Fitting a small helical binder to a phage integrase domain

How does a protein hold on to a surface rich in lysine and arginine? Their tips are positively charged and usually bathed in water, their stems are greasy, and here they lie among tyrosines, which can both pack and hydrogen bond. The target that poses this problem is a phage integrase SAM-like domain-containing protein from Vibrio.

Target sequence: MKIRPQETIREAIDKNVDFRKHTVAPSTLRADKSKAQKLKAYLPNRPVGEFTHSDIHDIVNKLHRRYKNKTINEYLSILRAVFKRAKRDGVIEIDPMEGIDNLSVVNLEPMPFEKSEIKKCTIHL

Starting binder, a 78-residue minibinder: MSFKNLSKEEKQEIKDMIKKRMIALLGGMTDEKTINLMVNSIMDDLDESKEDVKSKKFKRRIDKLISDFQIIVEEANQ

In silico complex, binder last:
């Protein structure tokens, strides 16, 4: 924990939440801690320098099992802050988040009935 | 009655059941700290849910969350 190459992704996320404790209300901090706990459950606990661009895509795919794109973008925001700090602090040279855009907030509203009807027919007819 | 409105004892019983299942499924593949994070994530999800704890939907929600974490751990061990 005093040697930067050994700081894990979970430790870095906890630091991000801890930095905020002096600037946000207690209820916001509780929400931030809950979000951090949820994100940490989806990550291998590896040193921040071991994460590649491909690893970030794998994490997003795992989050898709439960979360919509809007929520996943909130987790990406946490990861961006973690890796930006790690690069600024010299822990990493290459930010694995570079070139990863936020996911579209996909419009799931059906086209005027045609697409919705097709999905209903193909699922259980 | 939603999970949020259960007594502390009732919530602990469900948590213990979930943790026992997670240990049985994942105990040889990951450490206890990781299992605790996953169990706590499941408990947070249940607190946010409005599903009736006696419903089949509630049981399926627990099963799905456990299964999703099992897949994640199995893939990490590949």
């Amino acid at each position: 924990m005093k040697i930067r190459p050994q700081e894990t992704i979970r430790e870095a996320i906890d630091k991000n939440v801890d930095f905020r404790k002096h600037t946000v209300a207690p209820s916001t901090l509780r929400a931030d801690k809950s979000k951090a706990q949820k994100l940490k459950a989806y990550l291998p606990n590896r040193p921040v320098g071991e994460f590649t661009h491909s690893d970030i895509h794998d994490i997003v795919n795992k989050l898709h099992r439960r979360y919509k794109n809007k929520t996943i973008n909130e987790y990406l925001s946490i990861l961006r802050a973690v890796f930006k700090r790690a690069k600024r602090d010299g822990v990493i040279e290459i930010d694995p988040m570079e070139g990863i855009d936020n996911l579209s907030v996909v419009n799931l509203e059906p086209m005027p009935f045609e697409k919705s009807e097709i999905k209903k027919c193909t699922i259980h007819l | 009655m939603s999970f949020k409105n259960l007594s502390k004892e009732e919530k602990q019983e469900i948590k213990d059941m979930i943790k026992k299942r997670m240990i049985a499924l994942l105990g040889g593949m990951t450490d206890e700290k990781t299992i605790n994070l996953m169990v706590n994530s499941i408990m947070d999800d249940l607190d946010e849910s409005k599903e009736d704890v006696k419903s089949k939907k509630f049981k399926r929600r627990i099963d799905k969350l456990i299964s999703d974490f099992q897949i994640i751990v199995e893939e990490a061990n590949q």

The binder presents its second and third helices to a mostly helical patch of the target. All structures here are computed, and all outcomes are judged from those modelled interfaces, with nothing measured. Each trial makes one or more swaps in the template, meaning the best design so far, and is compared with it.

Trial 1. Problem: Were the binder to carry F69H, how would it fare against the template? Solution: Likely worse, by prediction. Binder F69, on helix 3, packs against target A41 and Y42. Histidine is smaller and more polar, and the variant finds no reliable placement. In this starting arrangement, the site may depend on a greasy ring.

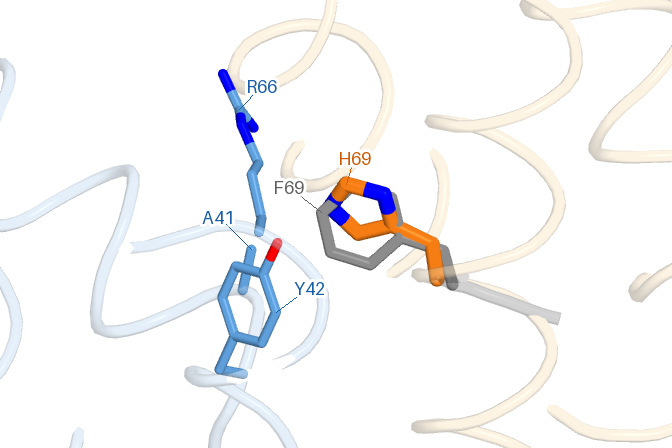
F69H overlaid on the template's pose near target A41, Y42 and R66, with the old side chain gray, the new one orange and target residues blue, as in all close-ups. Here and below, any dashes link polar atoms that lie close in one sampled model; the text counts only contacts that most of the models share.

Trial 2. Problem: E48K would impair recognition of the target. True? Solution: True, recognition is predicted to suffer. Binder E48, on helix 2, forms a salt bridge with target K38. Lysine reverses the charge, probably turning attraction into repulsion, and the model no longer settles on a binding mode.

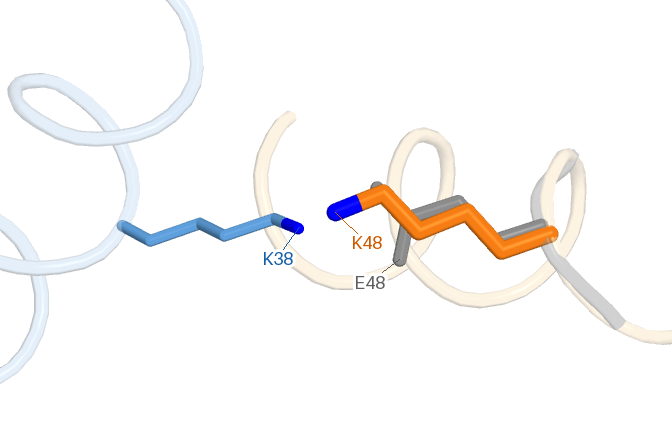
E48K overlaid on the template's pose, with target K38.

Trial 3. Problem: What consequence do D45Y and D68S together have for binding? Solution: Predicted binding becomes weaker. Binder D45 on helix 2 makes a salt bridge with target R66, while D68 on helix 3 rests against target R65. With both replaced, the docking is uncertain. Removing acids beside arginines is a plausible cause, though either swap could be responsible.

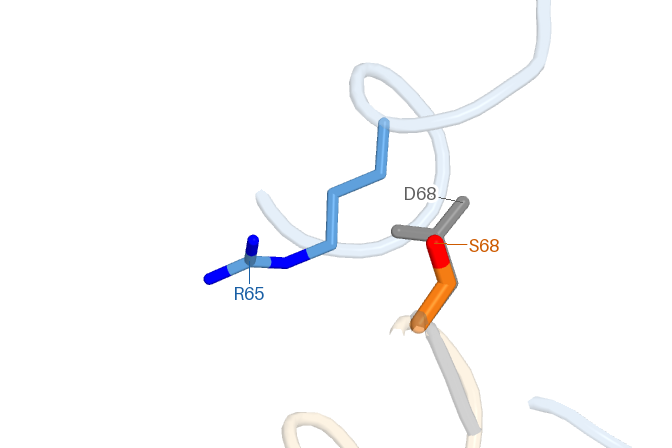
D68S overlaid on the template's pose, with target R65.

Trial 4. Problem: Could you tell me whether L65K improves affinity? Solution: No, the expected affinity drops. Binder L65, on helix 3, lies against target R66. Leucine can cover an arginine's stem without opposing its charge, whereas lysine brings a positive tip of its own. That may be why no convincing complex emerges.

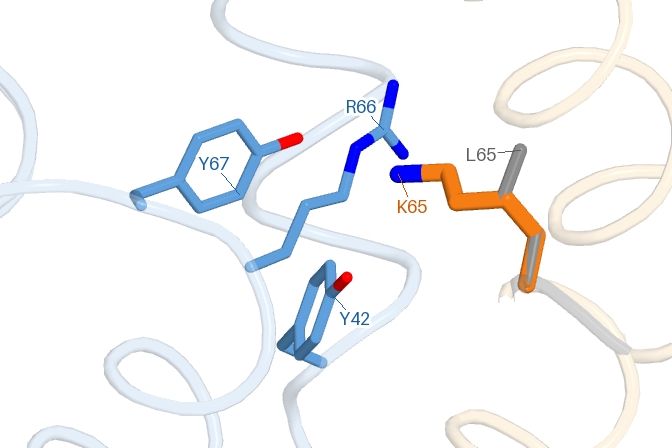
L65K overlaid on the template's pose, with target Y42, R66 and Y67.

Trial 5. Problem: Where does D45E with I71W belong: stronger binder, weaker binder or no change? Solution: Weaker binder, as modelled. Glutamate keeps the charge that binder D45 offers target R66 but reaches farther. Tryptophan is much bulkier than binder I71, which touches target R65 from helix 3. The variant cannot be placed with confidence, so retaining the charge is not enough to protect this pair.

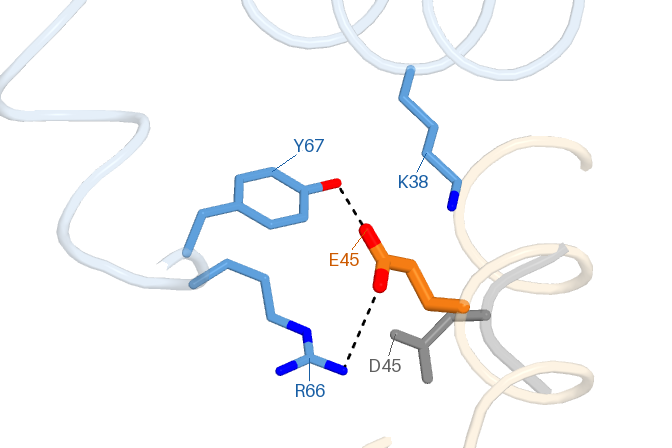
D45E with target K38, R66 and Y67.

Trial 6. Problem: Is L37K affinity-enhancing, affinity-reducing or affinity-neutral? Solution: Affinity-reducing, in the prediction. Binder L37, on helix 2, nestles against target R10 and K40. A lysine there would sit among like charges, a likely reason that the pose becomes unreliable. The template is still the starting design.

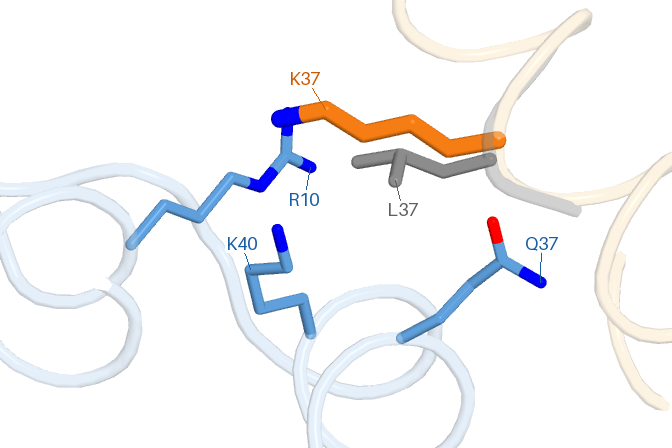
L37K overlaid on the template's pose, with target R10, Q37 and K40.

Trial 7. Problem: How would a binder carrying S41D fare against the template? Solution: Far better, by prediction. Binder S41, on helix 2, hydrogen bonds to target R66. Aspartate forms a salt bridge with target K38 and a hydrogen bond to target Y67, along with a backbone hydrogen bond involving R66. The binder also shifts: its T34 and L37 leave target R10 and K40, its K33 and T34 meet target Q37, and its L37 reaches target S34. A short acid that satisfies both a lysine and a tyrosine appears to anchor this new position. S41D enters the template.

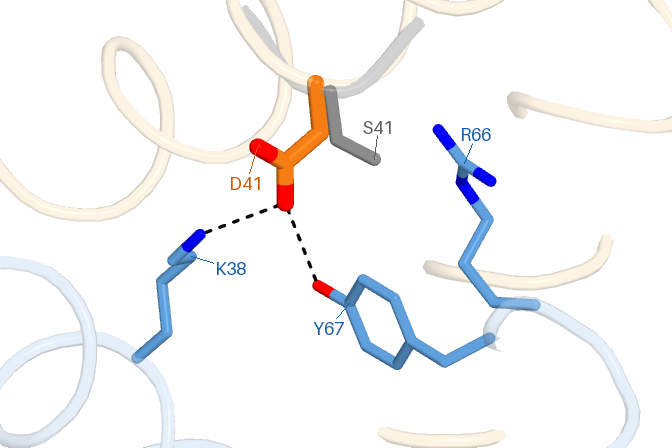
S41D with target K38, R66 and Y67, the old binder overlaid on the new pose.

Trial 8. Problem: M22L with D41V would impair recognition. True? Solution: True, and the predicted loss is large. Binder position 22, on helix 1, has no lasting target contact with either side chain. Valine at binder position 41 still touches target K38 but gives up the salt bridge and hydrogen bonds, and the binder's T34 and L37 slide back to target R10. Losing the aspartate is the likelier cause, although M22L is not tested alone.

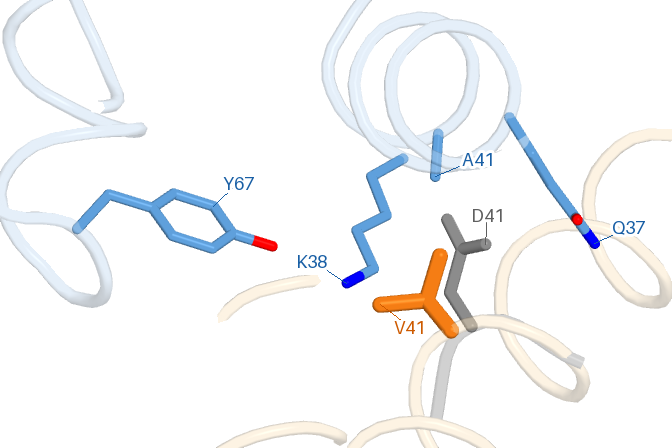
D41V with target Q37, K38, A41 and Y67, the old binder overlaid on the new pose.

Trial 9. Problem: What do K33E and T34D together do to binding? Solution: Modelled binding becomes much weaker. On helix 2, binder K33 leans on target Q37 and binder T34 hydrogen bonds to it. With acids at both positions, no dependable pose remains. Glutamine is neutral and offers no salt bridge, so the target's many positive charges need not make an acid welcome here.

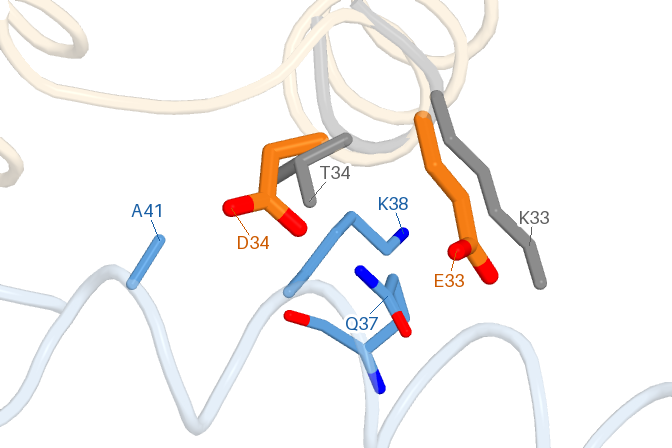
K33E and T34D overlaid on the template's pose, with target Q37, K38 and A41.

Trial 10. Problem: Would you kindly say whether D45L with F69L improves affinity? Solution: No, predicted affinity drops sharply. In the template, binder D45 pairs with target R66, and binder F69 now sits among target Y42, R66 and Y67. The leucines remove a charge and a flat ring at once, and the placement becomes doubtful. Both losses affect target R66, but their shares cannot be separated.

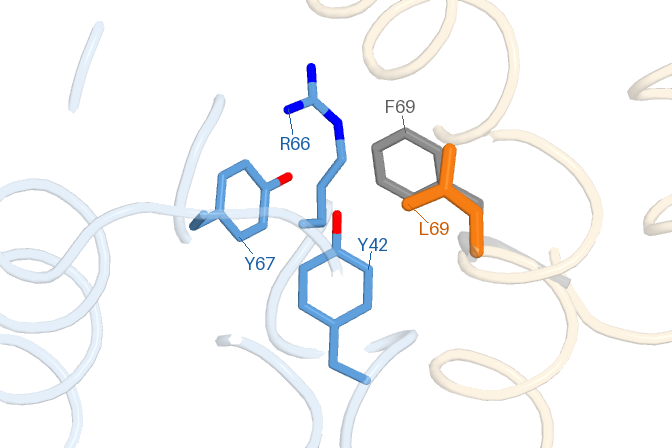
F69L overlaid on the template's pose, with target Y42, R66 and Y67.

Trial 11. Problem: Into which bin does K33N with A76M go: stronger, weaker or unchanged? Solution: Weaker, according to the model. Binder A76, on helix 3, touches target Y42 and L43, and methionine extends that reach to target P44 and K62. Asparagine at binder position 33, however, leaves target Q37 and only grazes target R10. The pose moves, separating binder T34 from target Q37 and binder L37 from target S34 and K38. The added packing seems not to repay the disruption along helix 2. Either swap could drive the shift.

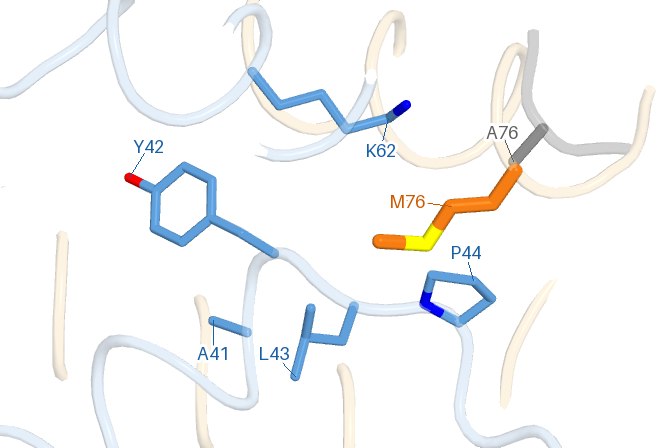
A76M with target A41, Y42, L43, P44 and K62, the old binder overlaid on the new pose.

Trial 12. Problem: Does T34H enhance affinity, reduce it or leave it alone? Solution: It greatly reduces the computed affinity. Binder T34 hydrogen bonds to target Q37, but histidine bonds to the backbone of target A41 instead. The binder moves, gaining a salt bridge from its D31 to target R10, while its L37 trades target S34 and K38 for K40 and A41. The larger ring probably cannot fit the threonine's place, and the new bonds come with a poorer overall arrangement.

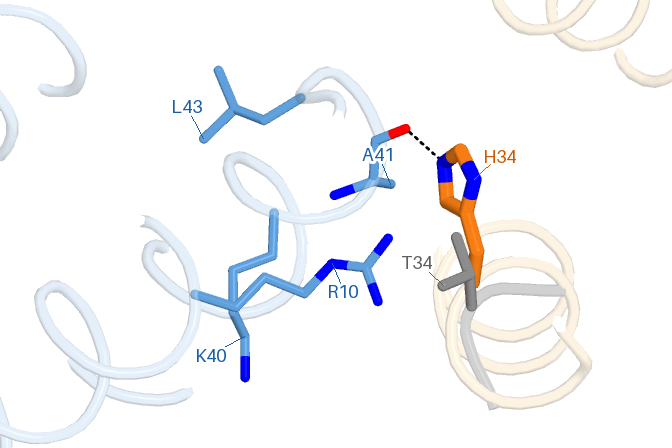
T34H with target R10, K40, A41 and L43, the old binder overlaid on the new pose.

Trial 13. Problem: Were the binder to carry E75R and A76P, how would it compare? Solution: Far worse, by prediction. Binder E75, on helix 3, forms a salt bridge with target K62, which arginine scarcely reaches. Proline loses the packing of binder A76 on target Y42 and L43. The pose shifts, and although binder D41 picks up target Y42 and a salt bridge with R66, helix 2 loses its K33 and T34 contacts with target Q37. Charge reversal and proline's tendency to break helices may both contribute.

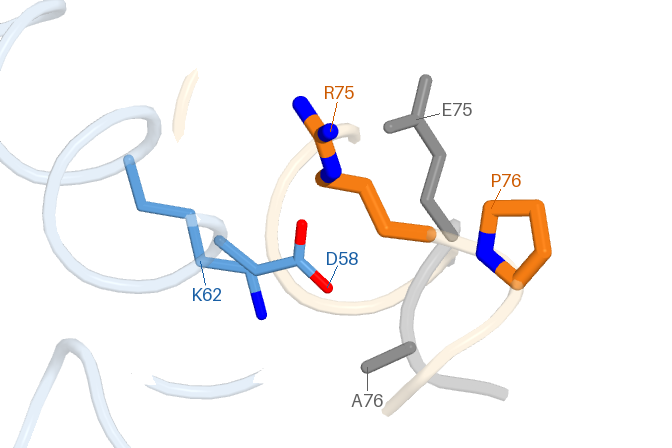
E75R and A76P with target D58 and K62, the old binder overlaid on the new pose.

Trial 14. Problem: R61K with F69H would impair recognition. True? Solution: Not true; predicted recognition improves. Binder position 61, on helix 3, makes no steady target contact before or after. Where binder F69 only packs, H69 hydrogen bonds to target Y42 and R66 and still rests on R66. Packing is also gained between binder T34 and target Q37, binder M38 and target K38, and binder D68 and target R66. F69H fares worse in trial 1, so the pose that comes with S41D may be what gives histidine its partners, though a role for R61K cannot be excluded. Both swaps join the template.

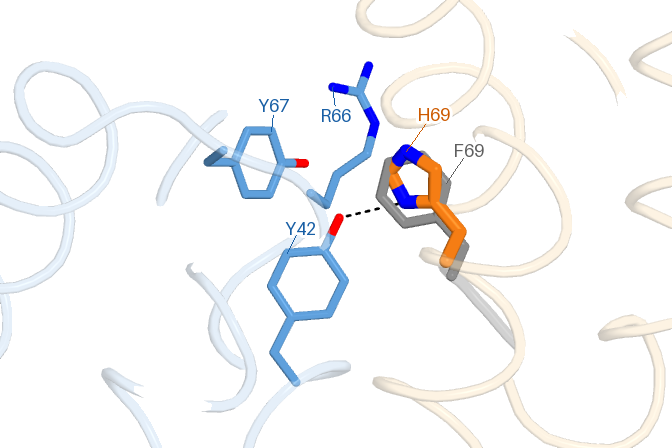
F69H with target Y42, R66 and Y67.

Trial 15. Problem: What consequence does D68W have for binding? Solution: Essentially none; predicted binding is about the same. Binder D68 lies against target R65 and R66. Tryptophan keeps these, spreads over target Y42, K62, L63 and Y67, and hydrogen bonds to the K62 backbone. Binder E48 also gains a salt bridge with target K68. Yet packing is lost from binder H69 to target R66, binder I71 to target R65, and binder V73 to target Y42. The big ring seems to gain at its neighbours' expense, and the template keeps D68.

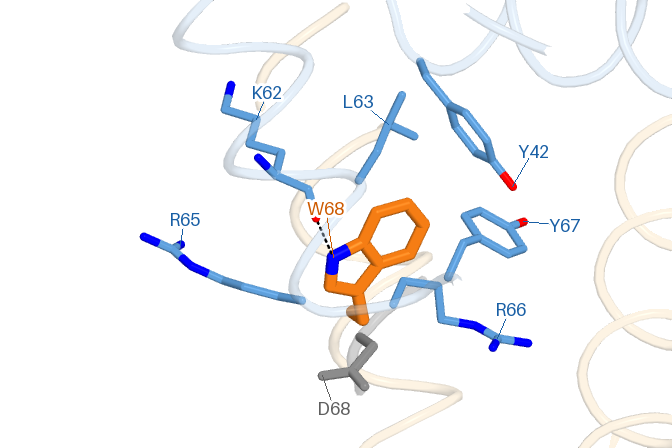
D68W with target Y42, K62, L63, R65, R66 and Y67.

Trial 16. Problem: May I ask whether I42Q with H69W improves affinity? Solution: No, expected affinity falls steeply. Binder I42, on helix 2, only brushes target R66, while binder H69 bonds to target Y42 and R66. The variant has no trustworthy pose. Tryptophan may be too large for the histidine's place, and glutamine might also disturb the binder's own packing.

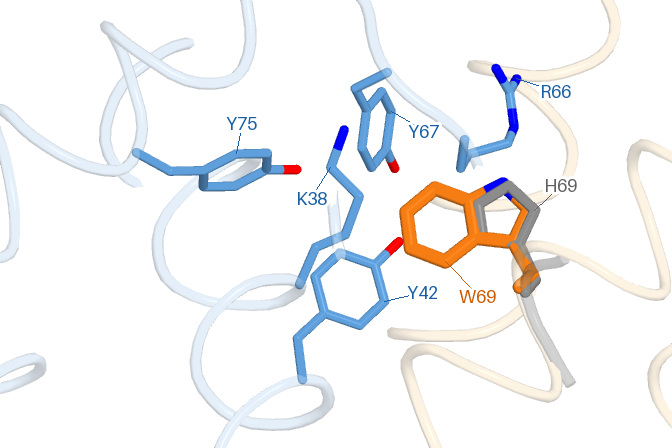
H69W overlaid on the template's pose, with target K38, Y42, R66, Y67 and Y75.

Trial 17. Problem: Is M38R with H69F a stronger binder, a weaker binder or no change? Solution: A much weaker binder, as predicted. Binder M38, on helix 2, packs against target K38 and Y42, and phenylalanine cannot make the side-chain hydrogen bonds of binder H69. The model finds no clear way to dock the variant. Since an earlier template accommodates F69, suspicion falls on placing arginine beside target K38, but that swap is not isolated.

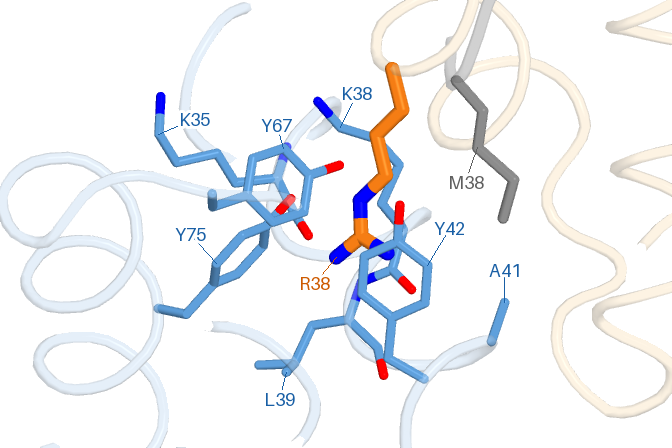
M38R overlaid on the template's pose, with target K35, K38, L39, A41, Y42, Y67 and Y75.

The best design overall is the one from trial 14, carrying S41D, R61K and F69H. It is predicted to bind far better than the starting design, and its interface is modelled with confidence.

Final sequence: MSFKNLSKEEKQEIKDMIKKRMIALLGGMTDEKTINLMVNDIMDDLDESKEDVKSKKFKRKIDKLISDHQIIVEEANQ

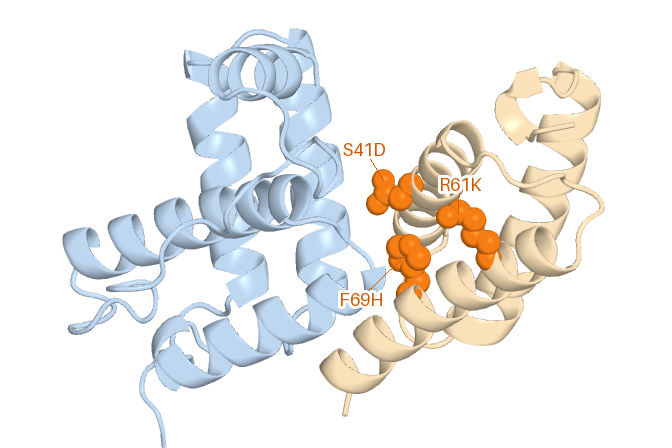
The whole final complex, with the target pale blue, the binder pale orange and the side chains that differ from the start as orange spheres.

What does this target want from a binder? Above all, the predictions favor a short acid at binder position 41, engaging target K38 and Y67. With that in place, they favor histidine at binder position 69, seen alongside K61, bonding to target Y42 and R66. The preferred design also keeps acids at binder positions 45 and 75, facing target R66 and K62, and a compact threonine at 34, facing target Q37.

Around these polar contacts, the favored side chains are greasy. Binder L37 and M38 cover target K38, binder L65 and I71 lie along target R66 and R65, and binder I72, V73 and A76 gather on target Y42. Binder position 68 accepts aspartate or tryptophan about equally.

The predictions disfavor new positive charges facing the target's lysines and arginines, as well as a bulky ring at binder position 34. With less certainty, because the swaps come in pairs, they disfavor acids beside target Q37, leucine or tryptophan at binder position 69, and proline at 76. Extra contacts deserve caution whenever they displace neighbouring side chains or draw helix 2 away from target S34, Q37 and K38.